The target was an anti-anti-sigma factor from Nonomuraea, possibly a single domain of it: MTNELGVSVTTYPRGVVIHLSGPLGAGAAQRLGEALAAVDERATPAVILDLEQVPACDVQGMGAIIAAMKHAARRDIRLIMAAAGPPVARAVERHGLTERAELRHSVREAVAELEG

The starting design was a 74-residue minibinder: RLRLTPEDEAIVRAAADAPGTELTAEEVRNHVDFYARSPNAAIEASVDDDGRLVVLIYVRGSGRINPYRFVVRR

The site was a largely helical face of the target, with hydrophobic residues (V59, M62, I66, M69, L97) alongside polar and charged ones (Q60, K70, E93, R94, H95, E99, R100). The binder met it mainly through its second helix and fourth strand. All structures and outcomes here came from comparing predicted complexes, and none was measured. Every mutation was in the binder, and each mutant was compared with its parent, the best design up to that point.

## Mutant 1: Y35->K, G61->P

Y35, in the second helix, lay against the target's I66 and hydrogen-bonded to its H95 backbone. G61, in the third strand, grazed the target's E93 and R94. The mutant was predicted to be a far weaker binder than the parent, and no reliable complex emerged. Lysine may have been a poor substitute for the ring, or proline may have distorted the strand.

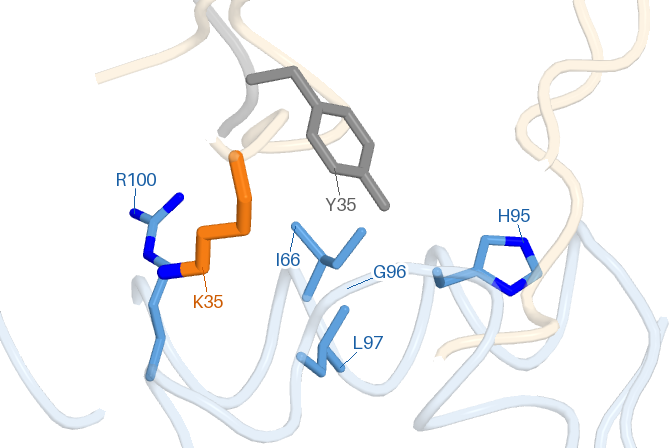
Y35->K laid onto the parent's pose near target I66, H95 and L97, with the old side chain gray, the new one orange and target residues blue. These views use one predicted model apiece and draw its polar contacts as dashes; only those that persist from model to model count as bonds in the text.

## Mutant 2: F34->Y, Y68->F

F34, in the second helix, nestled among the target's I66, M69, L97 and R100, with a backbone hydrogen bond to R100. Y68, in the fourth strand, touched the target's H95 and hydrogen-bonded to its R94 backbone. Predicted binding got much worse, and the binder's placement became uncertain. A hydroxyl had been added in greasy surroundings and another removed from a hydrogen bond, and either could have been costly.

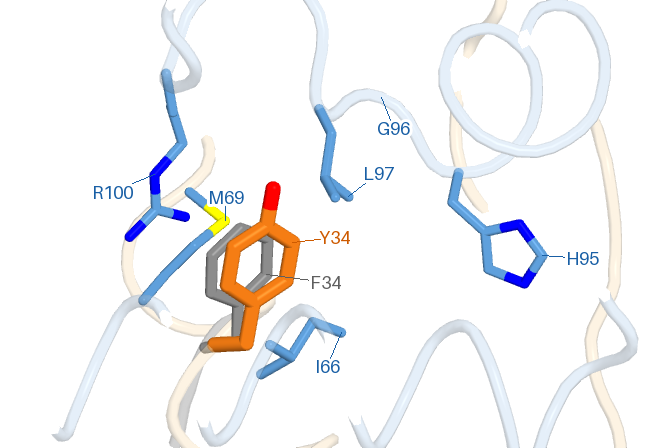
F34->Y laid onto the parent's pose near target I66, M69, L97 and R100.

## Mutant 3: Y35->A, L53->V, S62->G, Y68->H

Both tyrosines met the target around H95. L53, in the third strand, had no lasting contact, and the loop residue S62 brushed the target's E93 and R94. Together, the mutations appeared to strongly disfavor predicted binding, leaving no dependable pose. Losing the ring at 35 was one plausible cause among several.

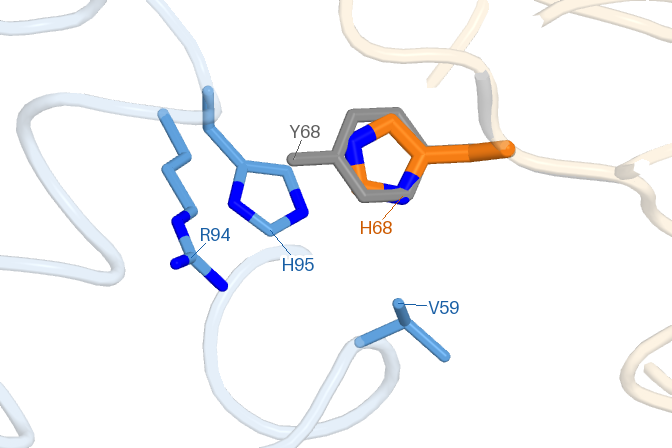
Y68->H laid onto the parent's pose near target V59, R94 and H95.

## Mutant 4: L23->M, R60->Y

L23, in the first strand, rested against the target's Q60, while R60, in the third, skimmed its G96. This mutant was predicted to bind far more weakly and could not be placed with confidence. Such modest contacts did not explain so large a loss.

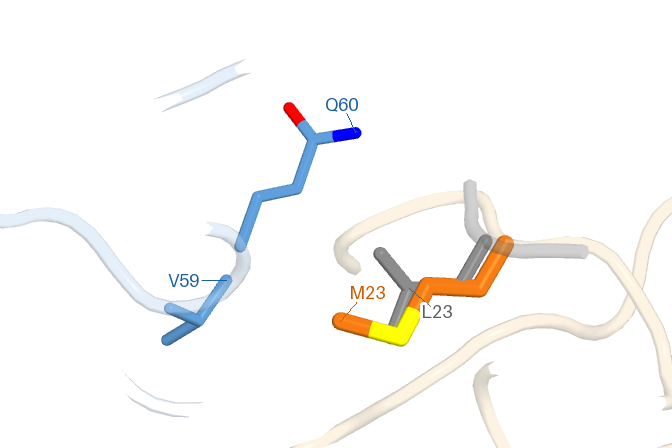
L23->M laid onto the parent's pose near target V59 and Q60.

## Mutant 5: S62->G

Here the loop serine near the target's E93 and R94 was changed alone. Predicted binding got better, and the mutant became the parent. G62 only brushed the target's E93, so the benefit may have come from glycine's backbone freedom easing the turn. By implication, mutant 3 had probably suffered from its other mutations.

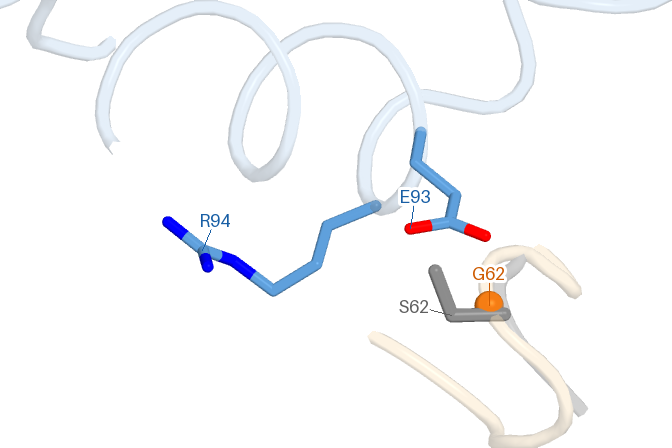
S62->G beside target E93 and R94.

## Mutant 6: G61->A, N66->H, Y68->H, F70->Y

G61 lay close to the target's E93 and R94. Along the fourth strand, N66 and Y68 hydrogen-bonded to the target's R94 backbone, Y68 also bonded to its H95, and F70 covered its V59. As a set, these mutations appeared to strongly disfavor binding in the prediction, which gave no trustworthy complex. Either the reworked strand or the added methyl at 61 could have been responsible.

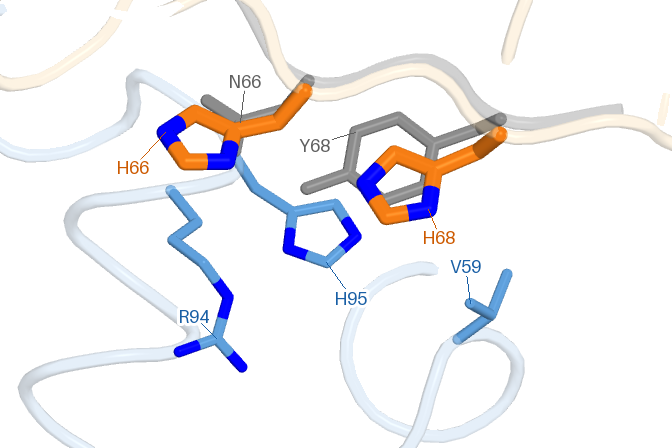
Y68->H and N66->H laid onto the parent's pose near target V59, R94 and H95.

## Mutant 7: R37->E, N66->H, Y68->H, F70->Y

The same fourth-strand mutations, facing the target's V59, R94 and H95, now came with a change at R37, a helix residue without steady target contact. The mutant was predicted to be a stronger binder and became the parent.

H66 leaned on the target's R94 without the former hydrogen bond, H68 kept the bond to that backbone while touching R94 and H95, and Y70 still covered V59. E37 made no steady contact. Elsewhere, the binder's N30 gained hydrogen bonds to the target's G63 and K70, its L23 shifted from Q60 to V59, and its D33 lost a salt bridge to K70. No single mutation could take the credit. The contrast with mutant 6 suggested that alanine at 61 was harmful, that glutamate at 37 helped indirectly, or both.

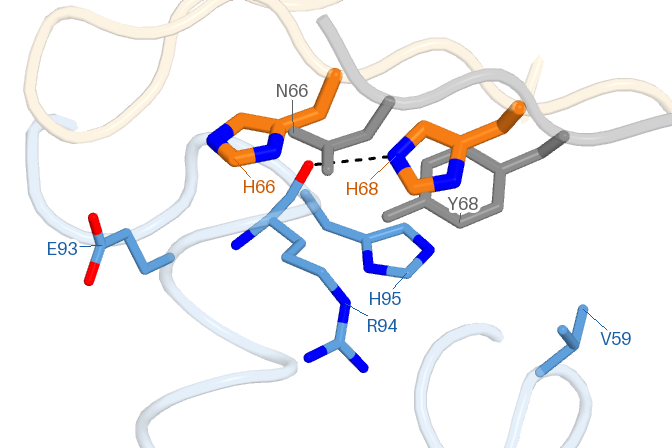
Y68->H and N66->H beside target V59, E93, R94 and H95.

## Mutant 8: A16->R, H31->F

A16, in the first helix, had no steady target contact. H31, in the second, made only glancing contact with the target's V59, G63, I66 and H95. Predicted binding improved, and both mutations were carried forward. F31 settled against the target's V59, M62, G63 and I66, although the binder's T21 lost contact with V59. R16 did not engage the target. A nonpolar ring plausibly suited this patch, where the target's glycine leaves room, but the pair had been changed together.

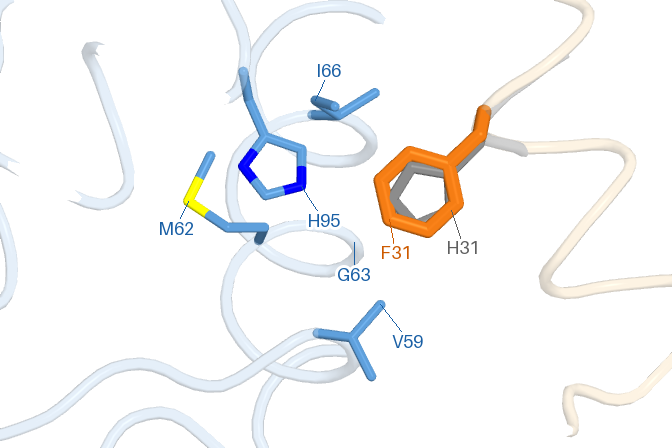
H31->F beside target V59, M62, G63, I66 and H95.

## Mutant 9: N30->M, D33->K

In the second helix, N30 hydrogen-bonded to the target's G63 backbone and K70, while D33 just reached K70. The pair appeared to strongly disfavor predicted binding. M30 lay against the target's G63 and I66 without those bonds, and K33 brought a positive charge near K70. The binder's F31 and F34 also lost contact with the target's M62 and M69, respectively, and F34 lost its bond to R100. Missing hydrogen bonds and charge repulsion may both have loosened the helix's grip.

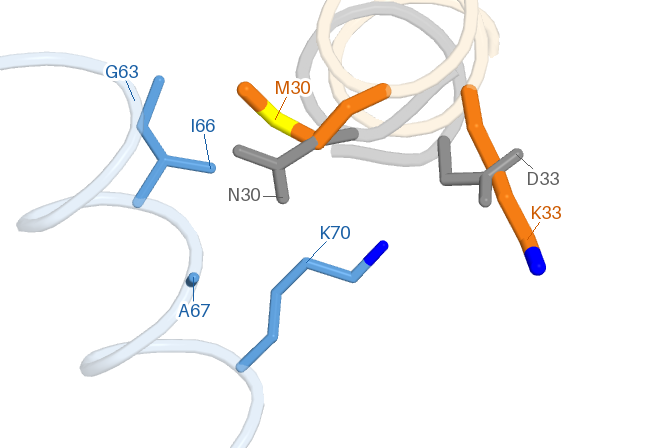
N30->M and D33->K beside target G63, I66, A67 and K70.

## Mutant 10: F34->E, V59->N

F34 sat among the target's I66, M69, K70, L97 and R100. The binder's own V59, in the third strand, touched the target's H95. The mutant was predicted to be a far weaker binder, with no convincing pose. Both mutations replaced hydrophobic contacts with polar groups, and burying glutamate would probably be costly even with positive charges nearby.

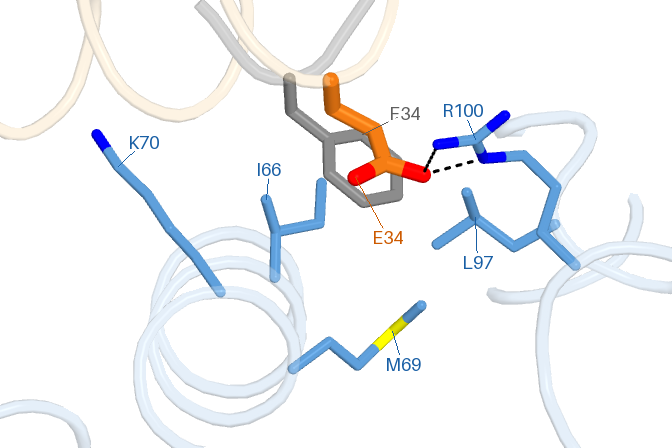
F34->E with target I66, M69, K70, L97 and R100.

## Mutant 11: F31->H

This reversion replaced the ring against the target's V59, M62, G63 and I66 while keeping the binder's R16. Predicted binding got worse. H31 only grazed the target's V59, G63 and I66, and the binder's T21 regaining contact with V59 did not compensate. This isolated a benefit of phenylalanine, probably its fuller hydrophobic packing.

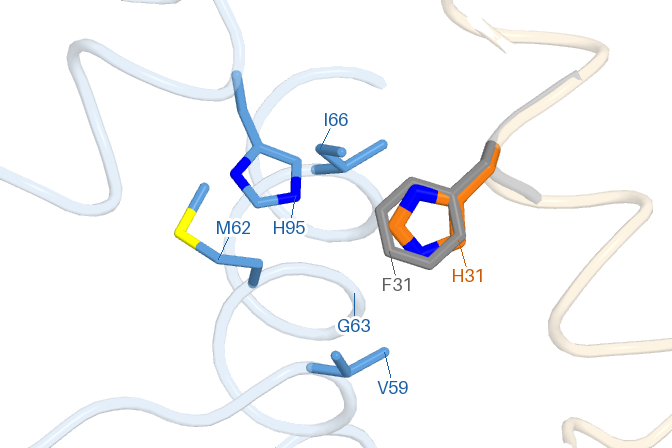
F31->H beside target V59, M62, G63, I66 and H95.

## Mutant 12: N30->D

N30 made hydrogen bonds to the target's G63 backbone and K70. Taken on its own, the mutation appeared to disfavor predicted binding. D30 lost those bonds and merely brushed the target's I66, A67 and K70. Aspartate, like methionine, lacks the amide that can donate to a backbone carbonyl, which likely mattered more than attraction to the lysine.

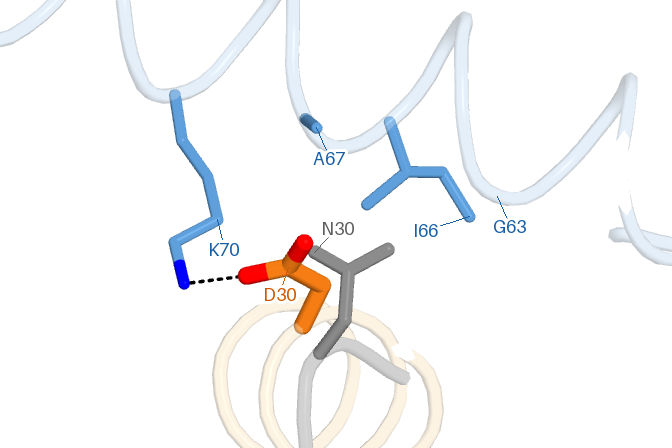
N30->D beside target G63, I66, A67 and K70.

## Mutant 13: N30->S, F31->I, S38->K, G61->R

N30 and F31 met the target's helix around G63. The loop residue S38 skimmed the target's R100, and G61 its E93 and G96. The mutant was predicted to bind far more weakly and had no reliable placement. Shrinking two interface side chains, putting lysine near an arginine and crowding position 61 could each have contributed.

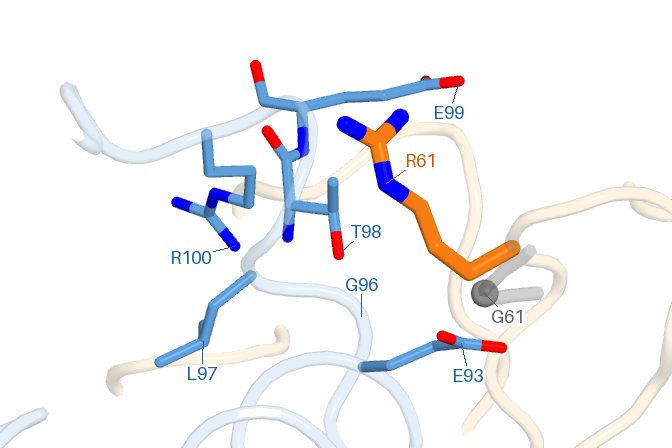
G61->R laid onto the parent's pose near target E93, G96, L97 and E99.

## Mutant 14: D33->E, F34->Y

D33 had slight contact with the target's K70, and F34 occupied the patch around its I66, M69 and L97. Predicted binding got much worse. Yet E33 formed a salt bridge with the target's K70, Y34 kept the ring's neighbors and hydrogen-bonded to R100, and the binder's E27 gained a bond to Q60. The backbone bonds from binder 34 to target R100 and from binder N30 to target K70 were lost. The hydroxyl may have fitted poorly, but the contacts did not account well for the size of the drop.

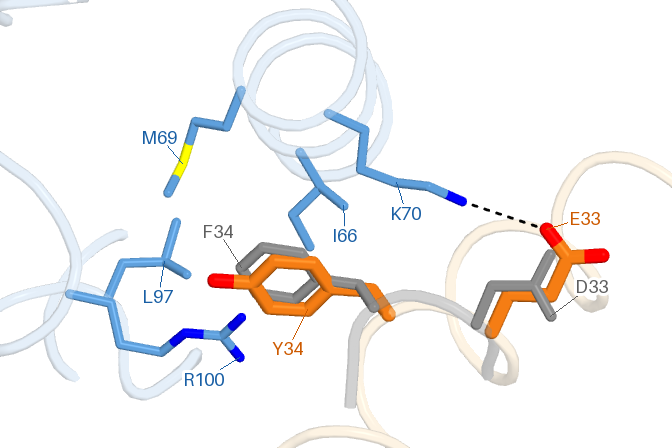
F34->Y and D33->E beside target I66, M69, K70, L97 and R100.

## Mutant 15: F34->M

This time the ring among the target's I66, M69, K70, L97 and R100 was replaced alone. The mutation appeared to disfavor predicted binding. M34 kept those contacts except K70, but the binder's N30 lost its backbone-mediated bonds with the target's G63 and K70. Gains elsewhere, including a salt bridge from the binder's D33 to K70, did not compensate. A rigid nonpolar ring probably seated the helix better than a flexible chain.

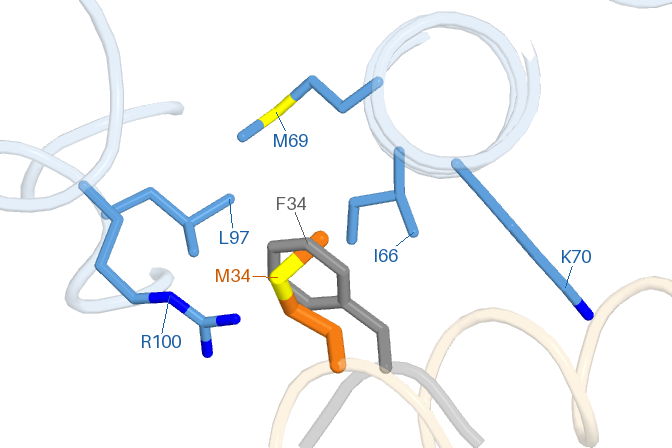
F34->M beside target I66, M69, K70, L97 and R100.

## Mutant 16: L23->I, F31->Y, F34->M, H66->W

L23 touched the target's V59, F31 and F34 covered the hydrophobic surface around its I66, and H66 lay against its R94. The mutant was predicted to be a far weaker binder, and it docked differently. Y31 now met the target's G85 and P86, M34 its A83, A84 and H105, and W66 its P23 and P55, while I23 grazed R90. Altering so many contacts at once probably undermined the original fit.

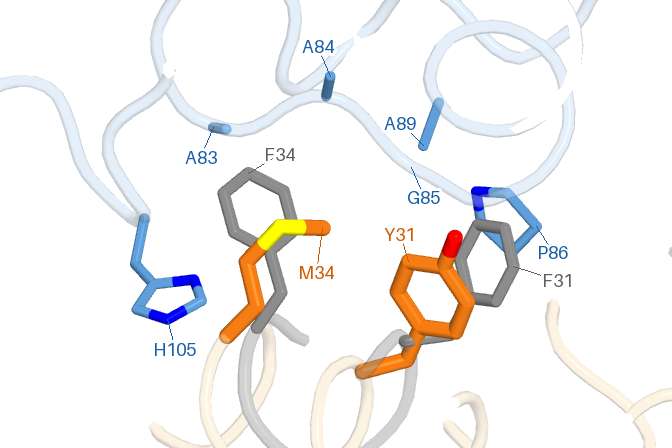
F34->M and F31->Y, with the parent laid onto the new pose, near target A83, A84, G85, P86 and H105.

## Mutant 17: E27->Y

E27, in the second helix, lightly touched the target's Q60. Predicted binding got much worse, even though Y27 lay more fully against Q60. The contacts did not explain this, though the lost negative charge may have mattered near a site rich in basic residues.

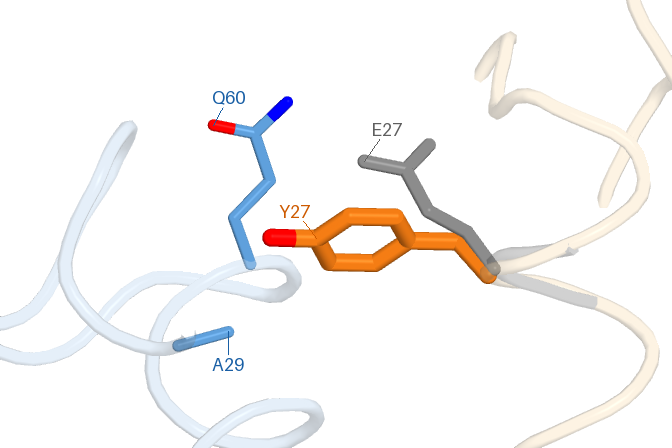
E27->Y beside target A29 and Q60.

## What the predictions favored

The best design was mutant 8, predicted to bind far better than the start. It carried A16->R, H31->F, R37->E, S62->G, N66->H, Y68->H and F70->Y.

Its sequence was: RLRLTPEDEAIVRAARDAPGTELTAEEVRNFVDFYAESPNAAIEASVDDDGRLVVLIYVRGGGRIHPHRYVVRR

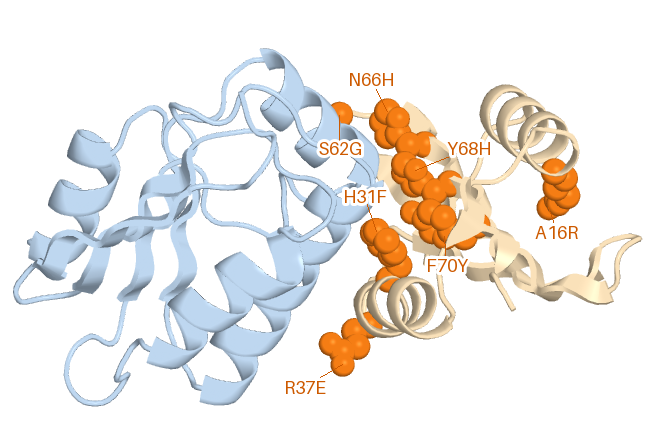
The whole final complex, with the target pale blue, the binder pale orange and side chains that differ from the start as orange spheres.

The predictions favored phenylalanine at binder position 31, against the target's V59, M62, G63 and I66, and at 34, among its I66, M69 and L97. They also favored asparagine at 30, hydrogen-bonding to the target's G63 and K70, and glycine in the loop at 62. With less direct evidence, they supported keeping the binder's Y35 and H68, which bonded to the target's backbone at H95 and R94. The binder's H66 and V59 flanked that same stretch, while its L23 and Y70 covered the target's V59.

The predictions disfavored histidine at binder position 31, methionine at 34, aspartate at 30 and tyrosine at 27. Every mutant that altered the binder's Y35 or G61, or put a polar group at 34, also fared badly, though always alongside other mutations. Added salt bridges to the target's K70 did not rescue designs that disturbed F34 and the hydrogen bonds of N30.